Researcher: The target is a DUF3304 domain-containing protein from Cupriavidus, possibly just one domain of it, and the binder is a 64-residue minibinder.

Target sequence: MVGYNHTDVGIYAFEVDGHGGPNIGAHKGGGKFTCCVTVPRVYKPGMTAKVRWVHRIDDVPQERIVPVPPYRPEDVGLLTLHFLRDGSIKVFVTMTLLGHPAYPLKGDEARK

Starting binder: GSNMTKKEIVEIFKKYLKEQGYEEALKRWDDDDIENAIHLASEFFKRNYGISADEFLAIYFEEQ

Where do they meet?

Modeller: The site includes the target's glycine-rich stretch from G29 to F33, its loop around L97 and H100, and K112. The binder's Y22, W29, N36 and L40 gather around target L97, binder H39 rests on target F33, and binder D30 and D33 form salt bridges with target K112. All structures and changes in binding here are computed predictions, unconfirmed by measurement.

Researcher: What comes of Y to M at position 22 of the binder, with E to D at position 35?

Modeller: That design ranks far lower than the start. In helix 2, Y22 lies against target L97 and H100 and hydrogen bonds to the L97 backbone, while E35 in helix 3 only grazes target G31 and K32. The mutant has no reliable placement. Losing the ring and hydroxyl is a plausible cause, though the mutations are not separated.

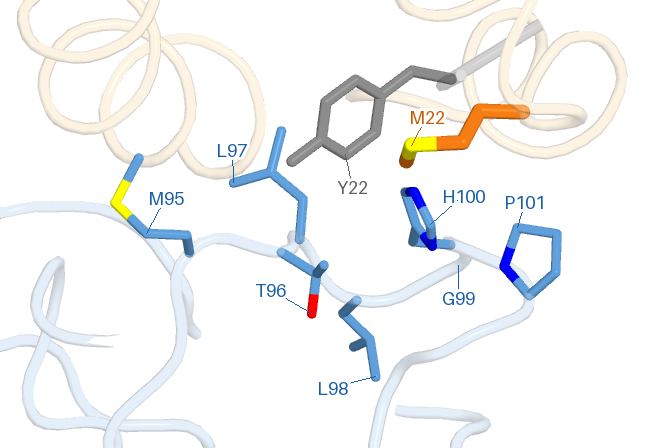
Y to M at position 22 near target L97 and H100, with the old side chain gray, the new one orange and target residues blue. Only one of the repeated predictions is pictured each time, with dashes for its possible hydrogen bonds; the text counts only contacts that most of the models share.

Researcher: And Y to Q at position 22, A to G at 25 and D to E at 32?

Modeller: They are predicted to impair binding severely. Besides the tyrosine's contacts, they put at risk A25 against target G99 and D32 against target G29, and no dependable complex emerges. Glycine may also loosen helix 2.

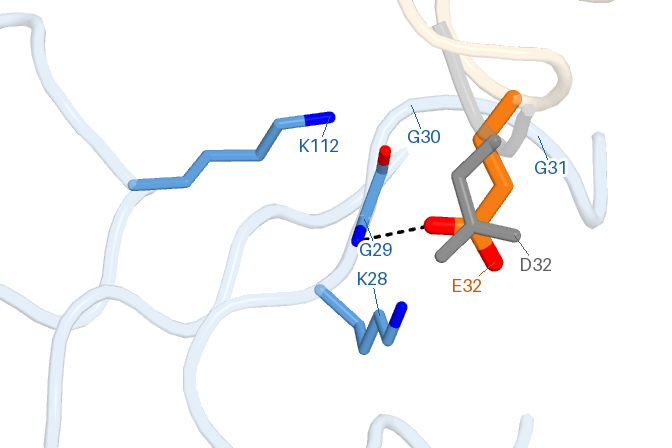
D to E at position 32, with target K28 to G31 and K112.

Researcher: What about D to S at position 33 alone?

Modeller: The modelled interaction gets weaker. This helix 3 residue trades its salt bridge with target K112 for a hydrogen bond, and packing is lost between W29 and target L97 and between D32 and target G29. A neutral hydroxyl seems a poor substitute for a carboxylate beside the lysine.

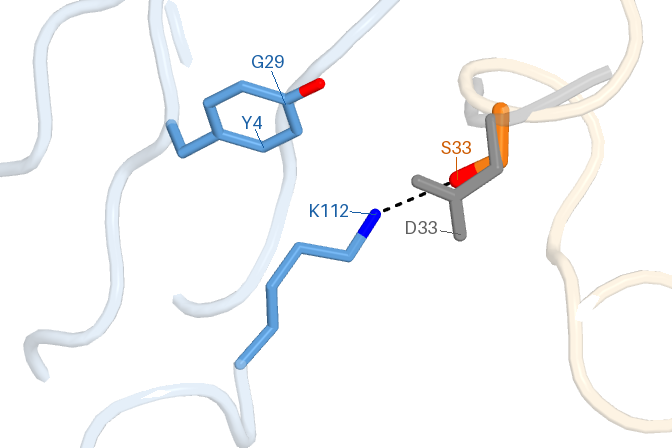
D to S at position 33, with target Y4, G29 and K112.

Researcher: How does G to R at position 21 fare with W to Y at 29?

Modeller: It ranks lower. Both are loop positions. R21 packs against target H100 and P101, which glycine only brushed. Y29 meets target L98, G99 and K112, but lacks tryptophan's L97 packing and hydrogen bond to the L98 backbone. The binder shifts, reaching target G77 and L78 while Y22 loses its hydrogen bond and H100 contact and A25 leaves target G99. The new contacts apparently do not compensate.

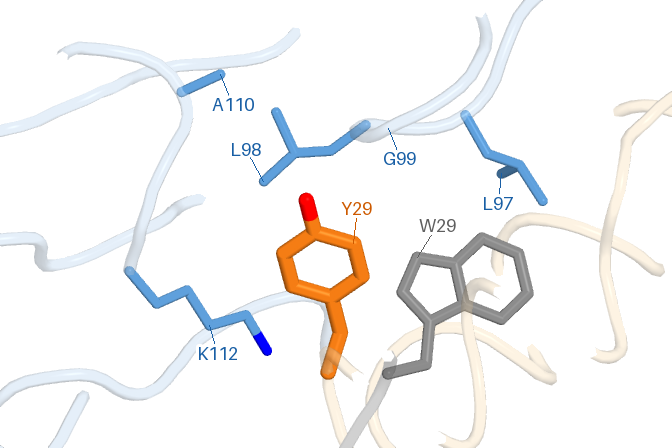
W to Y at position 29, with target L97, L98, G99 and K112.

Researcher: Take Y to D at position 22, N to W at 36 and L to E at 40.

Modeller: A large predicted loss follows. All the original residues touch target L97, the latter two from helix 3. The new arrangement is uncertain, but putting carboxylates around a leucine would probably be costly, since they must shed water without gaining a charged partner.

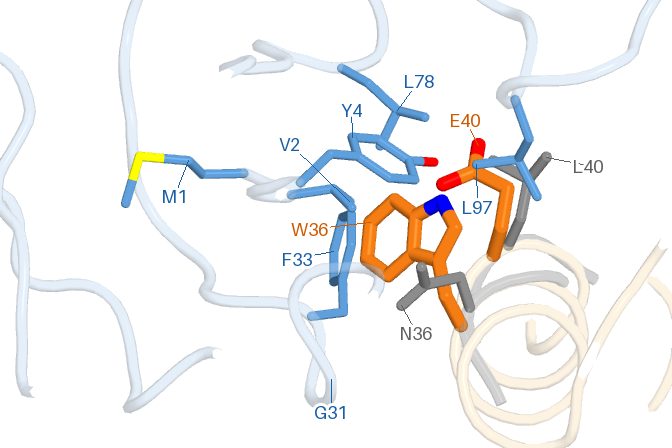
N to W at position 36 and L to E at 40, overlaid on the earlier pose near target F33 and L97.

Researcher: What does Y to G at position 22 do by itself?

Modeller: It ranks far lower. Glycine has no side chain to cover target L97 and H100 or reach the L97 backbone, and the binder finds no convincing position. This isolates the tyrosine's importance, although lost contacts and a more flexible helix could both contribute.

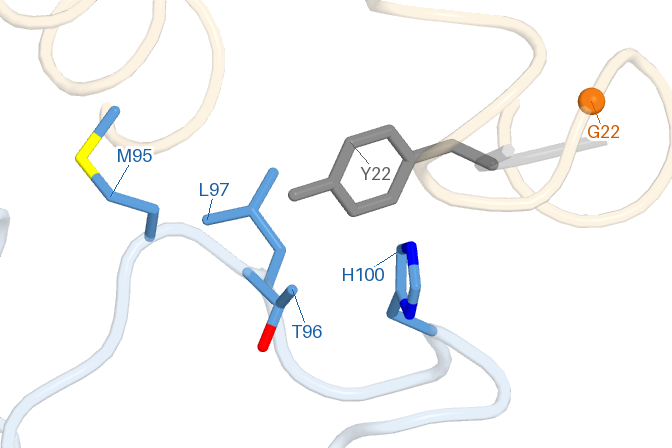
Y to G at position 22, with target M95, T96, L97 and H100.

Researcher: And G to S at position 21 with W to I at 29?

Modeller: The modelled interaction gets much weaker, leaving the geometry unresolved. G21 hardly engages the target, whereas W29 holds target L97 and L98. Isoleucine is hydrophobic but lacks the broad indole and its NH donor, which may explain the result.

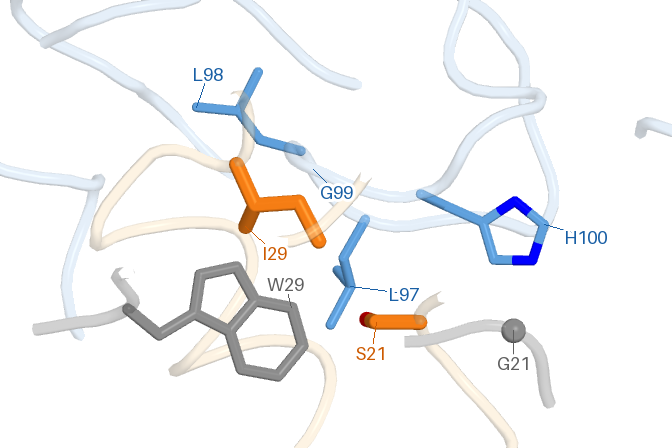
W to I at position 29 and G to S at 21, overlaid on the earlier pose near target L97 to H100.

Researcher: What about L to W at position 40?

Modeller: It is predicted to improve binding, and this design replaces the start as the incumbent, the one that later mutations build on. Like leucine, tryptophan sits against target L97, while binder H39 loses its contact with target F33. The larger ring may bury more nonpolar surface, but the contacts alone do not explain the gain.

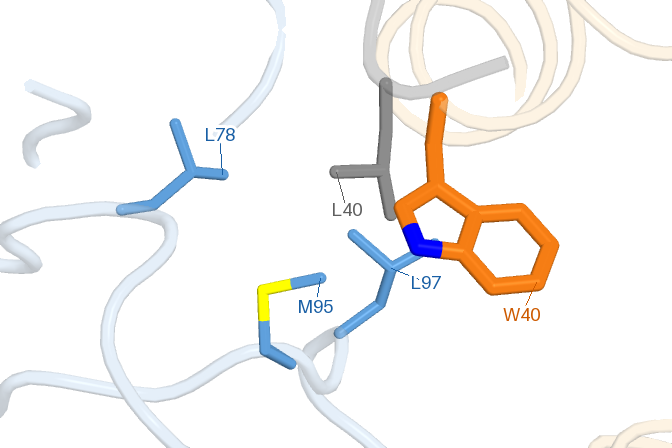
L to W at position 40, with target L78, M95 and L97.

Researcher: With W40 in place, how does Y to R at position 22 do?

Modeller: It ranks far below the incumbent, with no trustworthy pose. Arginine can donate hydrogen bonds, but its flexible, charged side chain presumably cannot reproduce the tyrosine's fit against target L97 and H100.

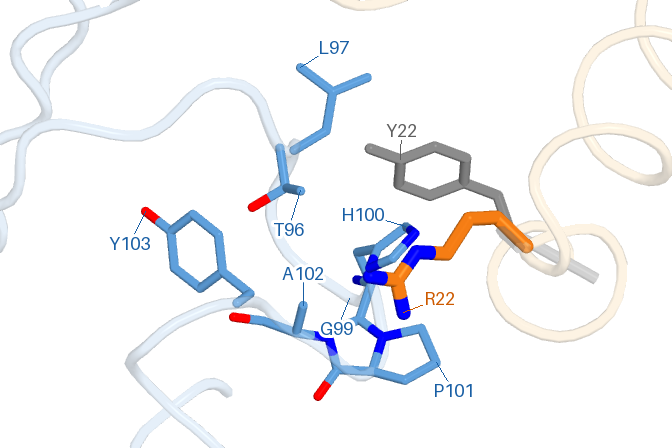
Y to R at position 22, overlaid on the earlier pose near target L97, H100 and P101.

Researcher: Consider N to A at position 36, H to D at 39 and L to Y at 57.

Modeller: That is a predicted gain, and all three carry forward. A36 keeps the contact with target G30 that N36 has in the W40 design. Positions 39 and 57 previously lack steady partners. Now D39 packs against target F33 and hydrogen bonds to its backbone, and Y57 in helix 4 lies against target K32. Binder E35 also gains packing on target K32, and W40 on target F33. A carboxylate suits a backbone NH and alanine favors helices, but no single mutation can take the credit.

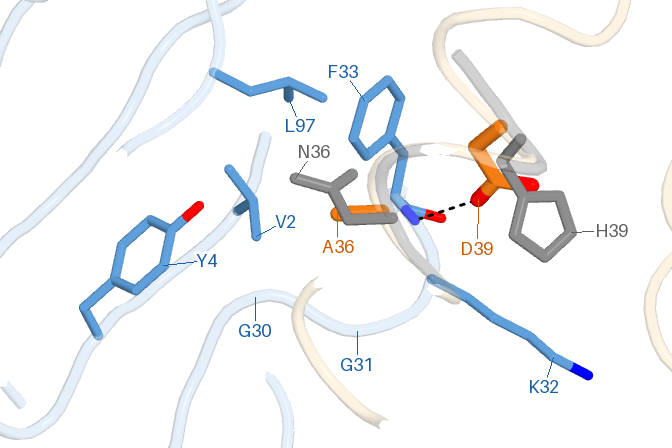
N to A at position 36 and H to D at 39, with target G30 to F33 and L97.

Researcher: What follows from Q to T at position 20 and D to W at 32?

Modeller: Predicted binding falls sharply, and the complex is poorly defined. In the incumbent, the backbone of Q20 in helix 1 bonds to target H100, and D32 hydrogen bonds with the target backbone at G29 and G31. Tryptophan may crowd that close approach, and branched threonine may strain the helix.

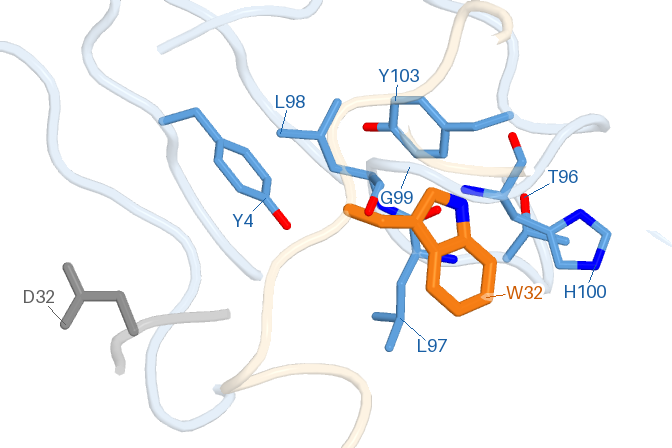
D to W at position 32, overlaid on the earlier pose, with target Y4 and T96 to H100.

Researcher: And D to Q at position 32 with F to M at 45?

Modeller: The modelled interaction gets stronger, making this the incumbent. Q32 keeps the aspartate's contacts with target G29 and the main-chain bond to G31, and adds packing on G30, though binder E35 leaves target K32. Position 45 in helix 3 has no steady target contact before or after. The longer amide may suit the exposed glycine backbone, but an indirect effect of M45 remains possible.

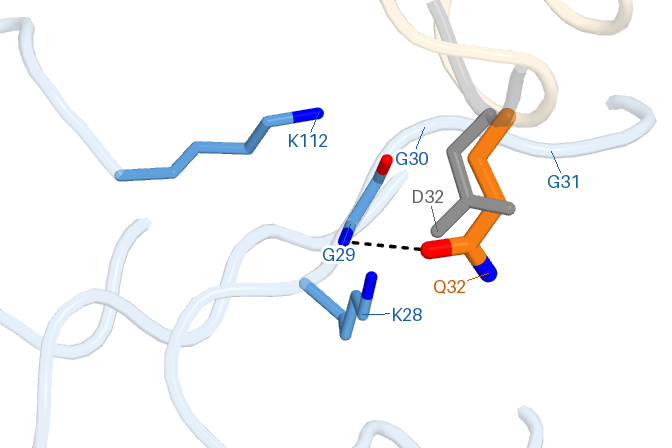
D to Q at position 32, with target K28 to G31 and K112.

Researcher: What does W to I at position 29 do alone?

Modeller: It brings a large predicted loss, with no settled binding mode. This time the effect belongs to position 29, supporting the idea that the indole's packing on target L97 and bond to the L98 backbone need more than a generic hydrophobic residue.

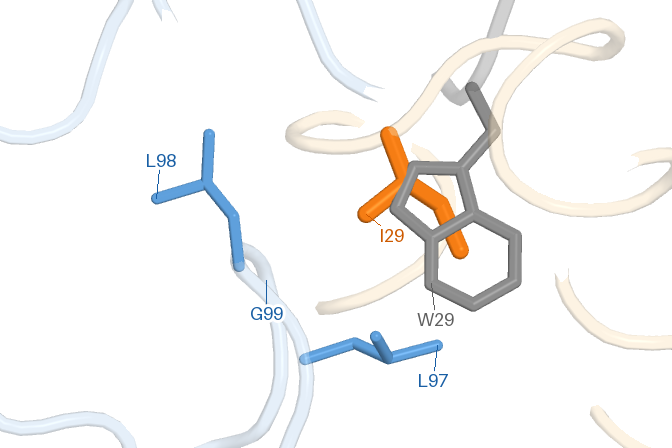
W to I at position 29, overlaid on the earlier pose near target L97, L98 and G99.

Researcher: How about A to Y at position 25, E to Q at 35 and A to P at 36?

Modeller: The design ranks far lower and cannot be placed reliably. The original residues sit against target G99, G31 and G30, respectively. Tyrosine may be too large for such close packing, and proline may disrupt helix 3.

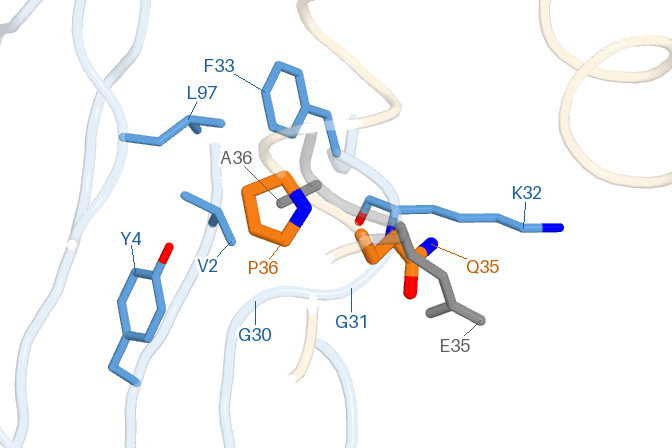
A to P at position 36 and E to Q at 35, overlaid on the earlier pose near target G30 to F33.

Researcher: And D to H at position 33 with Y to D at 57?

Modeller: Together they are predicted to impair binding greatly. They remove the carboxylate paired with target K112 and the ring resting on target K32. Either could matter, and the pose is too uncertain to show what replaces them.

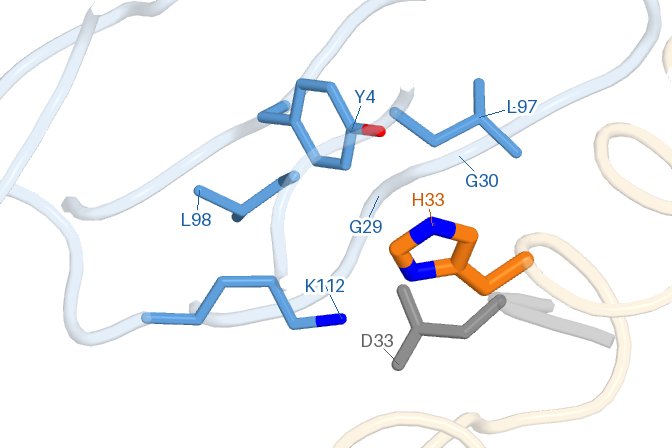
D to H at position 33, with target G29, G30, L98 and K112.

Researcher: What if it is D to Q at position 33 and Y to L at 57?

Modeller: That also ranks far lower. Q33 only skims target K112 and its surroundings, and L57 scarcely reaches target K32. Binder Q32 loses its glycine packing and its main-chain bond to target G31. A new salt bridge from binder D54 to target K32, and A36 packing on target G31 and F33, apparently cannot offset this.

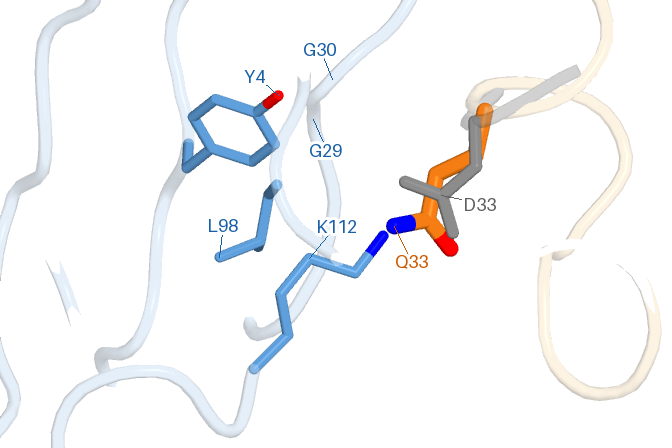
D to Q at position 33, with target G29, G30, L98 and K112.

Researcher: Take A to F at position 25, D to M at 30 and A to S at 36.

Modeller: The modelled interaction becomes much weaker, without a credible pose. Methionine cannot keep the salt bridge from loop residue D30 to target K112. Phenylalanine may crowd target G99, and serine adds polarity beside target G30, but their shares are unknown.

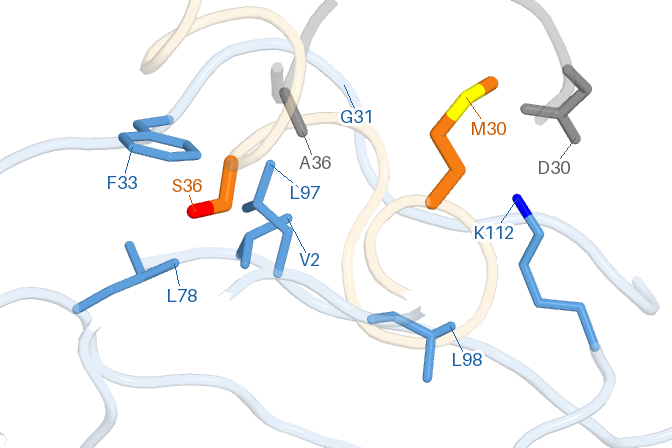
A to S at position 36 and D to M at 30, overlaid on the earlier pose near target G31, F33 and K112.

Researcher: What about Q to R at position 20?

Modeller: Predicted binding is essentially unchanged, so the incumbent stays. The hydrogen bond to target H100 comes from the binder's backbone and survives, which probably explains the tolerance.

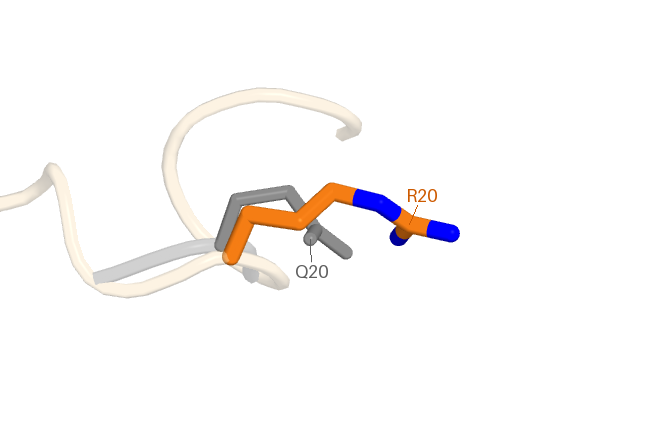
Q to R at position 20, with no target residue close enough to be drawn.

Researcher: Which design is best overall?

Modeller: The incumbent, which ranks far above the start and has a confidently predicted interface. Its mutations leave Q32, A36, D39, W40, M45 and Y57.

Final binder: GSNMTKKEIVEIFKKYLKEQGYEEALKRWDDQDIEAAIDWASEFMKRNYGISADEFYAIYFEEQ

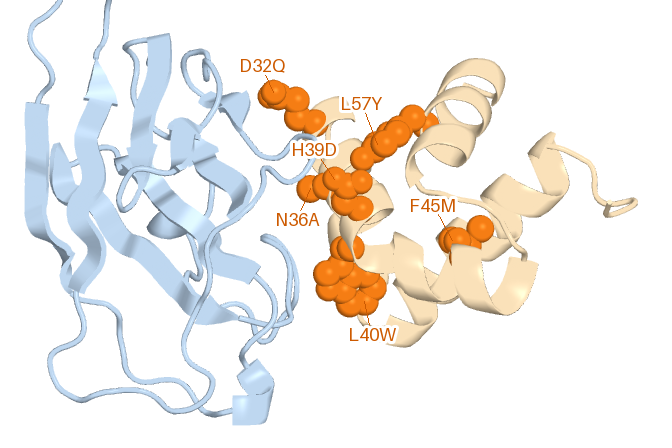
The final complex, with the target pale blue, the binder pale orange and side chains that differ from the start as orange spheres.

Researcher: So what does this target want from a binder?

Modeller: The predictions favor aromatics that both pack around target L97 and hydrogen bond to its loop: binder Y22, W29 and W40 reach the target backbone at L97, L98 and M95, respectively. They favor carboxylates at binder positions 30 and 33 for target K112, with direct evidence only for D33. Along target G29 to F33, they favor an amide at binder position 32, alanine at 36, aspartate at 39 and tyrosine at 57, all supported only in combination.

They disfavor replacing binder Y22 or W29, or neutralizing D33. More tentatively, they argue against bulky rings at positions 25 and 32, which face target glycines, against charges around target L97, and against glycine or proline in the contacting helices.